Q: The target is a SiaC family regulatory phosphoprotein domain-containing protein from unclassified Flavobacteriales, possibly just one domain of it. How does the starting design, a 94-residue minibinder, sit against it?

Target: MMKKFELKGSQKEPKLVLDLRNGSIKILGRSTMVNPHDFYSSVLKLVDDYCKQPLKKSFLMIDLEYYNTLSVKYLLRITELISKINLKEGYEIKINWYFDAEEIGIAEDIKLISEIIQFKINAIEHEYEFA

Starting binder: NSTIEKVIQLIVRLLLRQFKRQFKKSTDPAEAEKIAEEIADSFFSALRNGNNDDLDVPFDANDSDEAKALKKSMKDLAKDFLSDPDFFDDFDDN

A: Its first helix lays Val7, Leu10 and Leu14 across the target's Val72, Leu76, Leu112, Ile113 and Ile116, while its Arg13 and Arg17 pair with the target's Asp109. Its third and fourth helices cover the target's helix running from Thr69 to Glu80. All structures and binding effects here are computed predictions, not laboratory measurements.

Q: The first round puts arginine in place of the binder's Thr3 and leucine in place of Lys6. What happens?

A: Thr3 grazes the target's Ile116, and Lys6 rests on it. Together the substitutions are predicted to strengthen binding, and both carry forward. Arg3 forms a salt bridge with the target's Glu80 and a hydrogen bond to its Ile116 backbone, while Leu6 covers its Leu112, Glu115 and Ile116. Either the charge pairing or the broader nonpolar packing could be responsible.

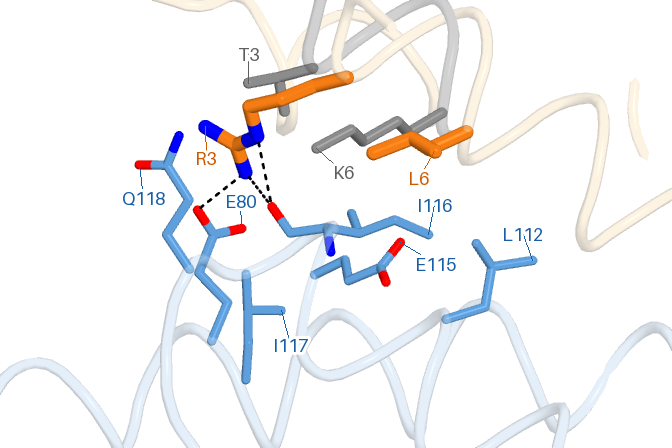
Arg3 and Leu6 near the target's Glu80, Leu112, Glu115 and Ile116, with old side chains gray, new ones orange and target residues blue. These views use one predicted model apiece and draw its polar contacts as dashes; the text goes by what most predictions agree on, which may be fewer bonds.

Q: What about lysine in place of Ser42?

A: Ser42, in the binder's second helix, has no lasting target contact. Predicted binding is essentially unchanged, so the running best stands. Lysine makes no contact either.

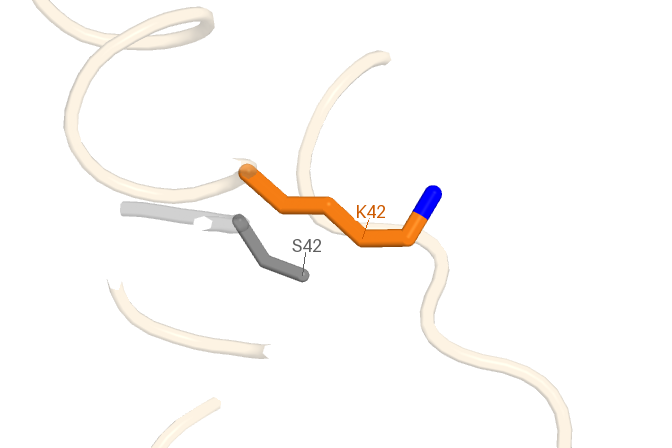
Lysine in place of Ser42, with no target residue near enough to show.

Q: And serine in place of Gln18, with tyrosine in place of Phe91?

A: Gln18 hydrogen-bonds to the target's Thr69, and Phe91, in the fourth helix, lies against its Leu76, Glu80 and Ile116. The pair is predicted to leave binding about level and is not kept. Ser18 loses those hydrogen bonds, while Tyr91 retains the packing and adds one to the target's Glu80. The effects may cancel, or both may be small.

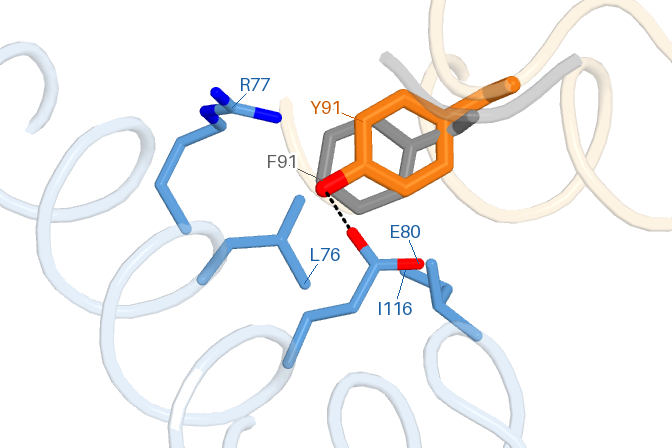
Tyrosine in place of Phe91, beside the target's Leu76, Glu80 and Ile116.

Q: How does isoleucine fare in place of Leu77?

A: This third-helix leucine sits against the target's Thr69. The substitution is predicted to improve binding and joins the running best. Isoleucine touches the same residue, and the binder's Arg3 now meets the target's Gln118. Its shape may fit better, though the contacts explain little.

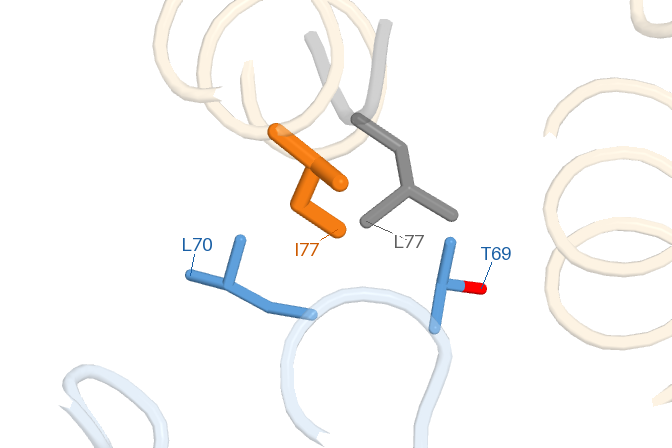
Isoleucine in place of Leu77, beside the target's Thr69 and Leu70.

Q: What follows from isoleucine in place of Leu15 and glutamate in place of Phe91?

A: Leu15 leans on the target's Thr69, and Phe91 on its Leu76, Glu80 and Ile116. This combination is predicted to weaken binding and is dropped. Neither new residue holds a contact, and backbone hydrogen bonds to the target's Thr69 disappear. Glutamate probably suits a nonpolar patch beside another acid poorly, but either substitution could contribute.

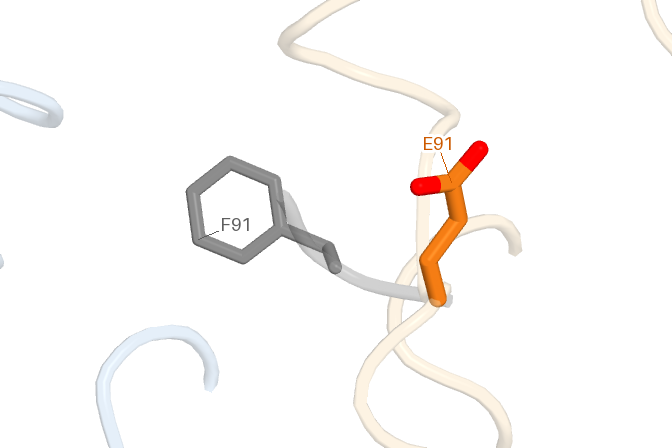
Glutamate in place of Phe91, with the old binder overlaid on the new pose and no target residue within drawing range.

Q: Suppose alanine goes in place of Leu10 and leucine in place of Asp80?

A: Leu10 nestles among the target's Val72, Leu76, Asp109, Leu112, Ile113 and Ile116. The binder's Asp80 touches the target's Leu70 and pairs with its Lys73. The round is predicted to impair binding, so neither stays. The pose shifts, Ala10 reaches only the target's Ile116, and Leu80 cannot form the salt bridge. Both losses plausibly matter.

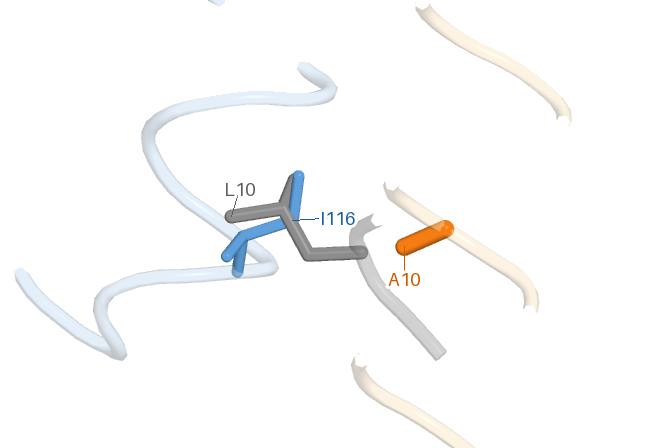
Alanine in place of Leu10 near the target's Ile116, with the old binder overlaid on the new pose.

Q: What does arginine do in place of the binder's Ile77?

A: Ile77 rests on the target's Thr69. Arginine is predicted to weaken binding, and isoleucine remains. The new side chain finds no stable partner, and the binder's Leu14 and Gln18 lose backbone hydrogen bonds with the target's Thr69. A long, charged residue seems ill suited to this spot.

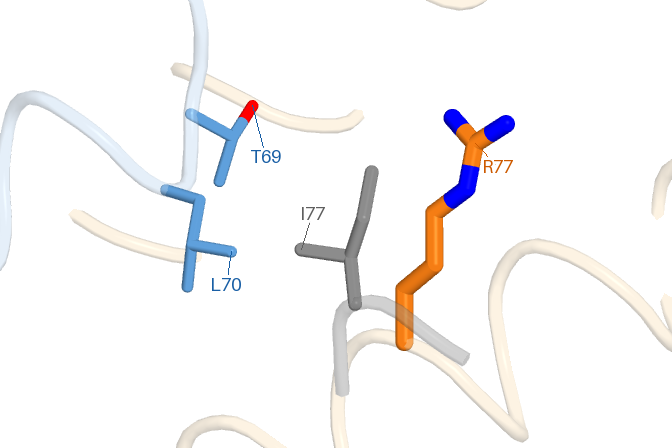
Arginine in place of Ile77, near the target's Thr69 and Leu70.

Q: What of valine in place of Ile11, with glutamine in place of Leu15?

A: Ile11 brushes the target's Thr69, and Leu15 lies against it. The two are predicted to strengthen binding and enter the running best. Val11 still only brushes that threonine, but Gln15 hydrogen-bonds to it, including through backbone, and the binder's Gln18 gains contact with the target's Asn68. An amide suits this polar site, although valine's share cannot be separated.

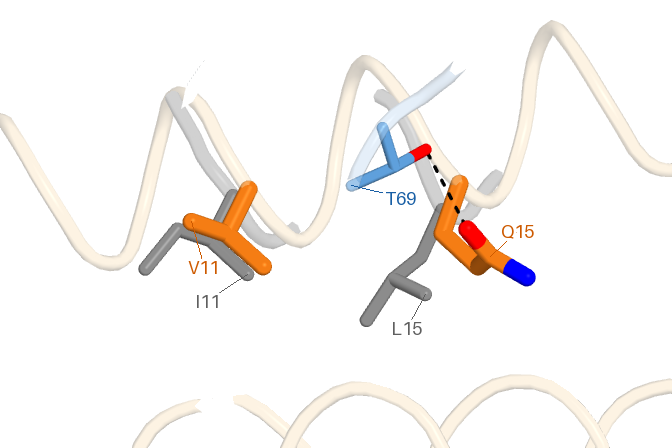
Valine in place of Ile11 and glutamine in place of Leu15, beside the target's Thr69.

Q: And isoleucine in place of both Leu55 and Asp90?

A: Leu55, in a binder loop, is out of contact. Asp90 forms a salt bridge with the target's Arg77, despite the like charge of its Glu80 nearby. The pair is predicted to impair binding severely and is discarded. Ile55 touches nothing on the target, and Ile90 meets its Glu80 without the bridge, a plausible cost.

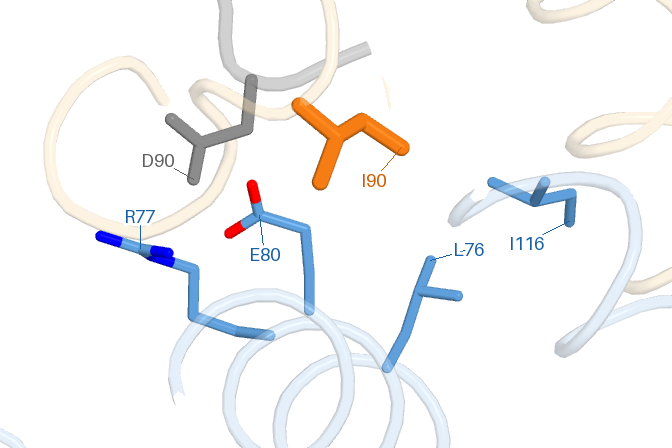
Isoleucine in place of Asp90, near the target's Leu76, Arg77 and Glu80.

Q: How about serine in place of Asp53 and glutamate in place of Asp86?

A: Neither aspartate, one in a loop and one in the fourth helix, holds a target contact. The substitutions are predicted to weaken binding sharply and are left out. Glu86 gains a backbone hydrogen bond with the target's Arg77, while the binder's Arg3, Gln15 and Gln18 lose contacts. The cause of so large a drop is unclear.

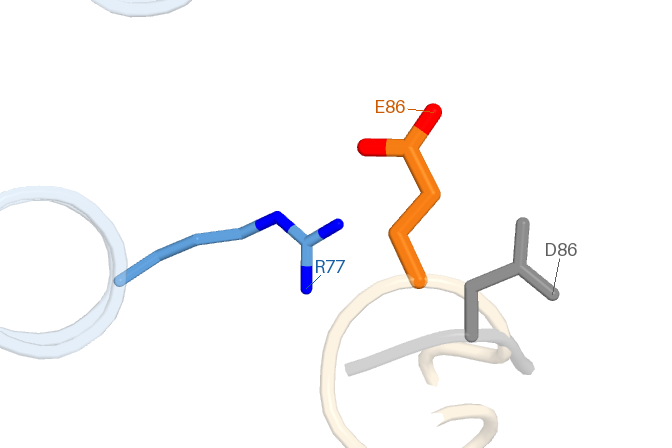
Glutamate in place of Asp86, beside the target's Arg77.

Q: What comes of asparagine in place of Lys25 and isoleucine in place of Phe88?

A: Neither the loop's Lys25 nor the fourth helix's Phe88 engages the target. The round is predicted to impair binding and is not adopted. The replacements make no contact either, yet the binder's Leu10 leaves the target's Leu76. An indirect effect through the binder's fold is possible.

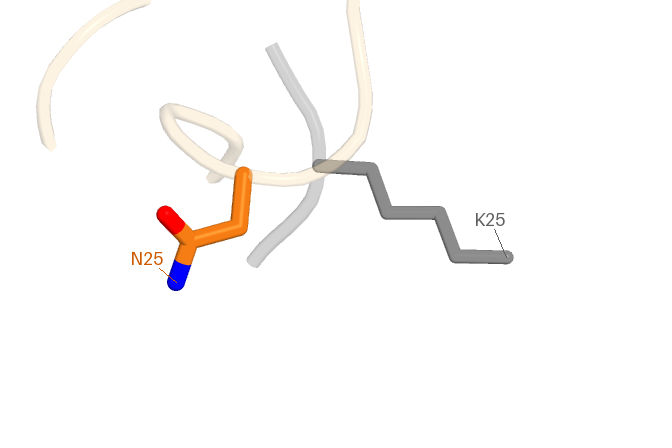
Asparagine in place of Lys25, with no target residue close enough to appear.

Q: And isoleucine in place of both Val7 and Leu14?

A: Val7 touches the target's Ile116, and Leu14 its Thr69 and Val72. No real change in binding is predicted, so the running best holds. Ile7 also reaches the target's Leu76, and Ile14 its Asp109, while the binder's Phe87 slips off that leucine. Similar nonpolar side chains appear tolerated here.

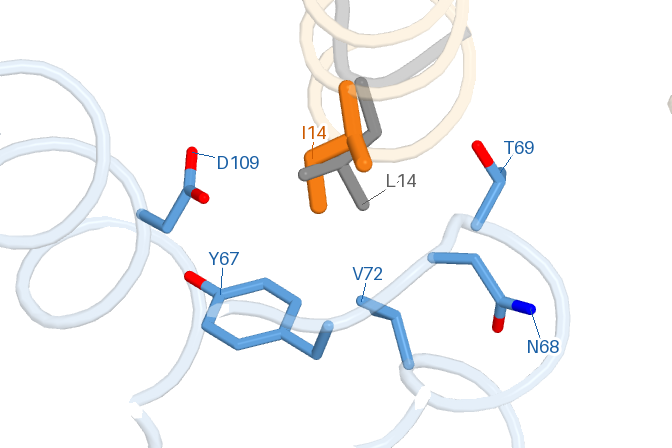
Isoleucine in place of Leu14, near the target's Thr69, Val72 and Asp109.

Q: What happens with isoleucine in place of Leu10 and arginine in place of Phe87?

A: Leu10 fills the target's nonpolar patch, and Phe87 lies against its Lys73, Leu76 and Arg77. These substitutions are predicted to weaken binding greatly and are set aside. No reliable pose emerges, so new contacts are unknown. Repulsion between arginine and those basic target residues is one possibility, and poorer packing at position 10 another.

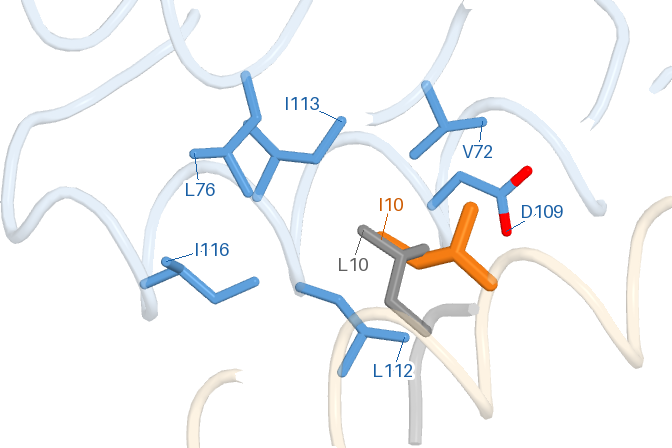
Isoleucine in place of Leu10, with the target's Val72, Leu76, Leu112 and Ile116.

Q: What if isoleucine in place of Leu10 accompanies valine in place of Ile77?

A: Leu10 spans the patch from the target's Val72 to its Ile116, and Ile77 touches its Thr69 and Leu70. This pairing is predicted to impair binding and is not retained. Ile10 loses the target's Val72, Leu76 and Ile116, and Val77 loses its Leu70. Each probably fills its site less completely.

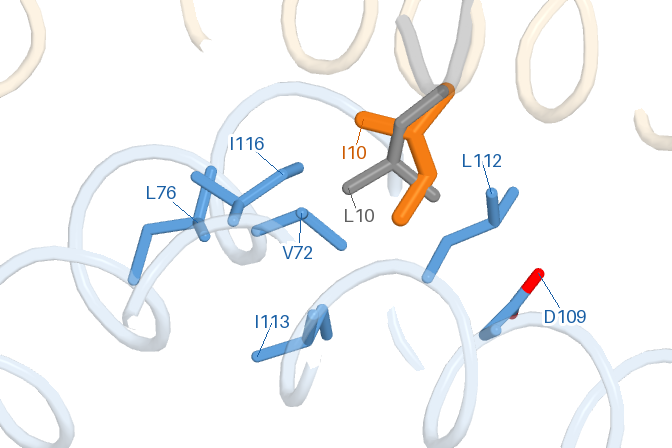
Isoleucine in place of Leu10, near the target's Asp109, Leu112 and Ile113.

Q: And isoleucine in place of Asp90, alone?

A: Asp90 pairs with the target's Arg77. By itself, the substitution is predicted to weaken binding drastically, so aspartate stays. Ile90 rests on the target's Leu76 and Arg77, but packing apparently cannot replace the salt bridge. This could account for the earlier drop without involving position 55.

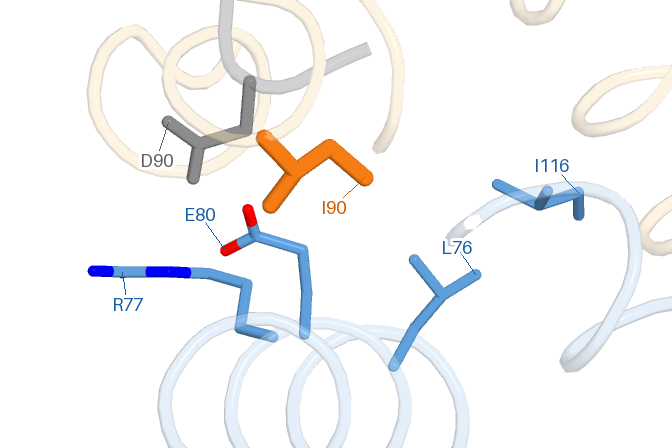
Isoleucine in place of Asp90, beside the target's Leu76 and Arg77.

Q: What about lysine in place of Glu37?

A: Glu37, in the binder's second helix, has no regular target partner. Predicted binding hardly moves, and the running best is unchanged. Lysine finds no partner either, which probably explains the indifference.

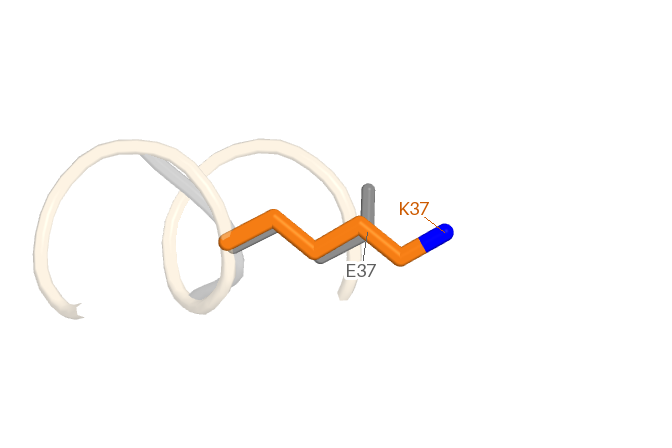
Lysine in place of Glu37, with no target residue nearby to draw.

Q: And histidine in place of Gln15, with isoleucine in place of Phe81?

A: Gln15 hydrogen-bonds to the target's Thr69, and the third helix's Phe81 covers its Leu70 and Lys73. The pair is predicted to impair binding heavily and is dropped. His15 only skims the threonine, and Ile81 loses contact. Lost hydrogen bonds and lost aromatic packing may both contribute.

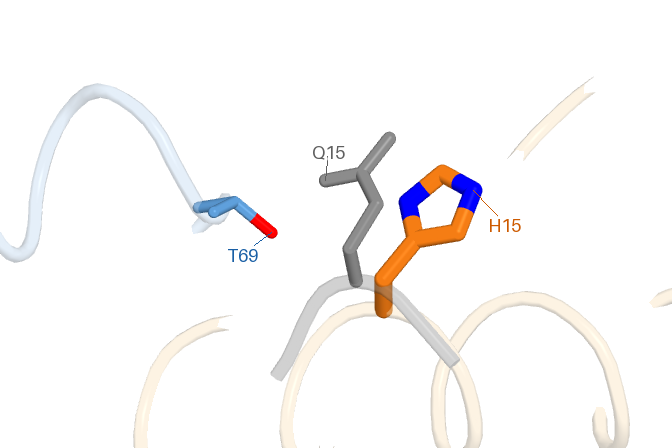
Histidine in place of Gln15, beside the target's Thr69.

Q: Which design is best overall?

A: The one carrying Arg3, Leu6, Val11, Gln15 and Ile77. It is predicted to bind far more strongly than the start, with a confidently modelled interface.

Final binder: NSRIELVIQLVVRLQLRQFKRQFKKSTDPAEAEKIAEEIADSFFSALRNGNNDDLDVPFDANDSDEAKALKKSMKDIAKDFLSDPDFFDDFDDN

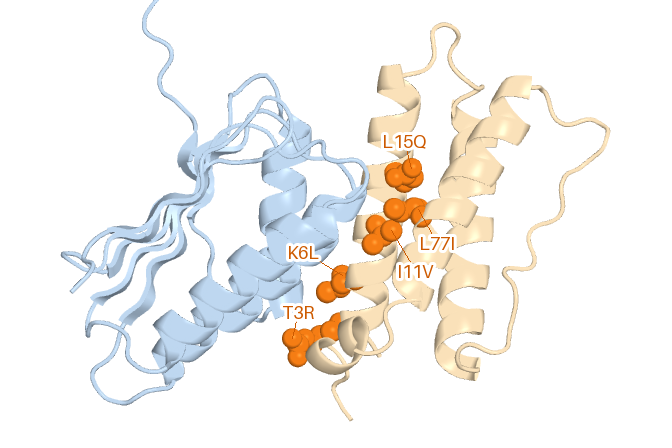
The final complex, with the target pale blue, the binder pale orange and the substituted side chains as orange spheres.

Q: What does this target want from a binder?

A: The predictions favor a nonpolar center ringed by polar partners. Leucine at binder position 10, flanked by aliphatic residues at 6, 7 and 14, covers the target's patch around Val72, Leu112 and Ile116. Aromatic rings at 81, 87 and 91 lie along its helix bearing Lys73 and Leu76, and isoleucine at 77 meets its Thr69 and Leu70. Glutamines at 15 and 18 hydrogen-bond to that threonine.

At the rim, the binder's Arg13 and Arg17 pair with the target's Asp109, its Asp80 and Asp84 with the target's Lys73, and its Asp90 with the target's Arg77. Single substitutions give the clearest evidence, favoring aspartate at 90 and isoleucine at 77. Paired ones suggest avoiding a smaller or beta-branched residue at 10 and charges at 87 or 91. Positions 37 and 42 tolerate lysine, but lacking a target contact does not guarantee that a residue is safe to change.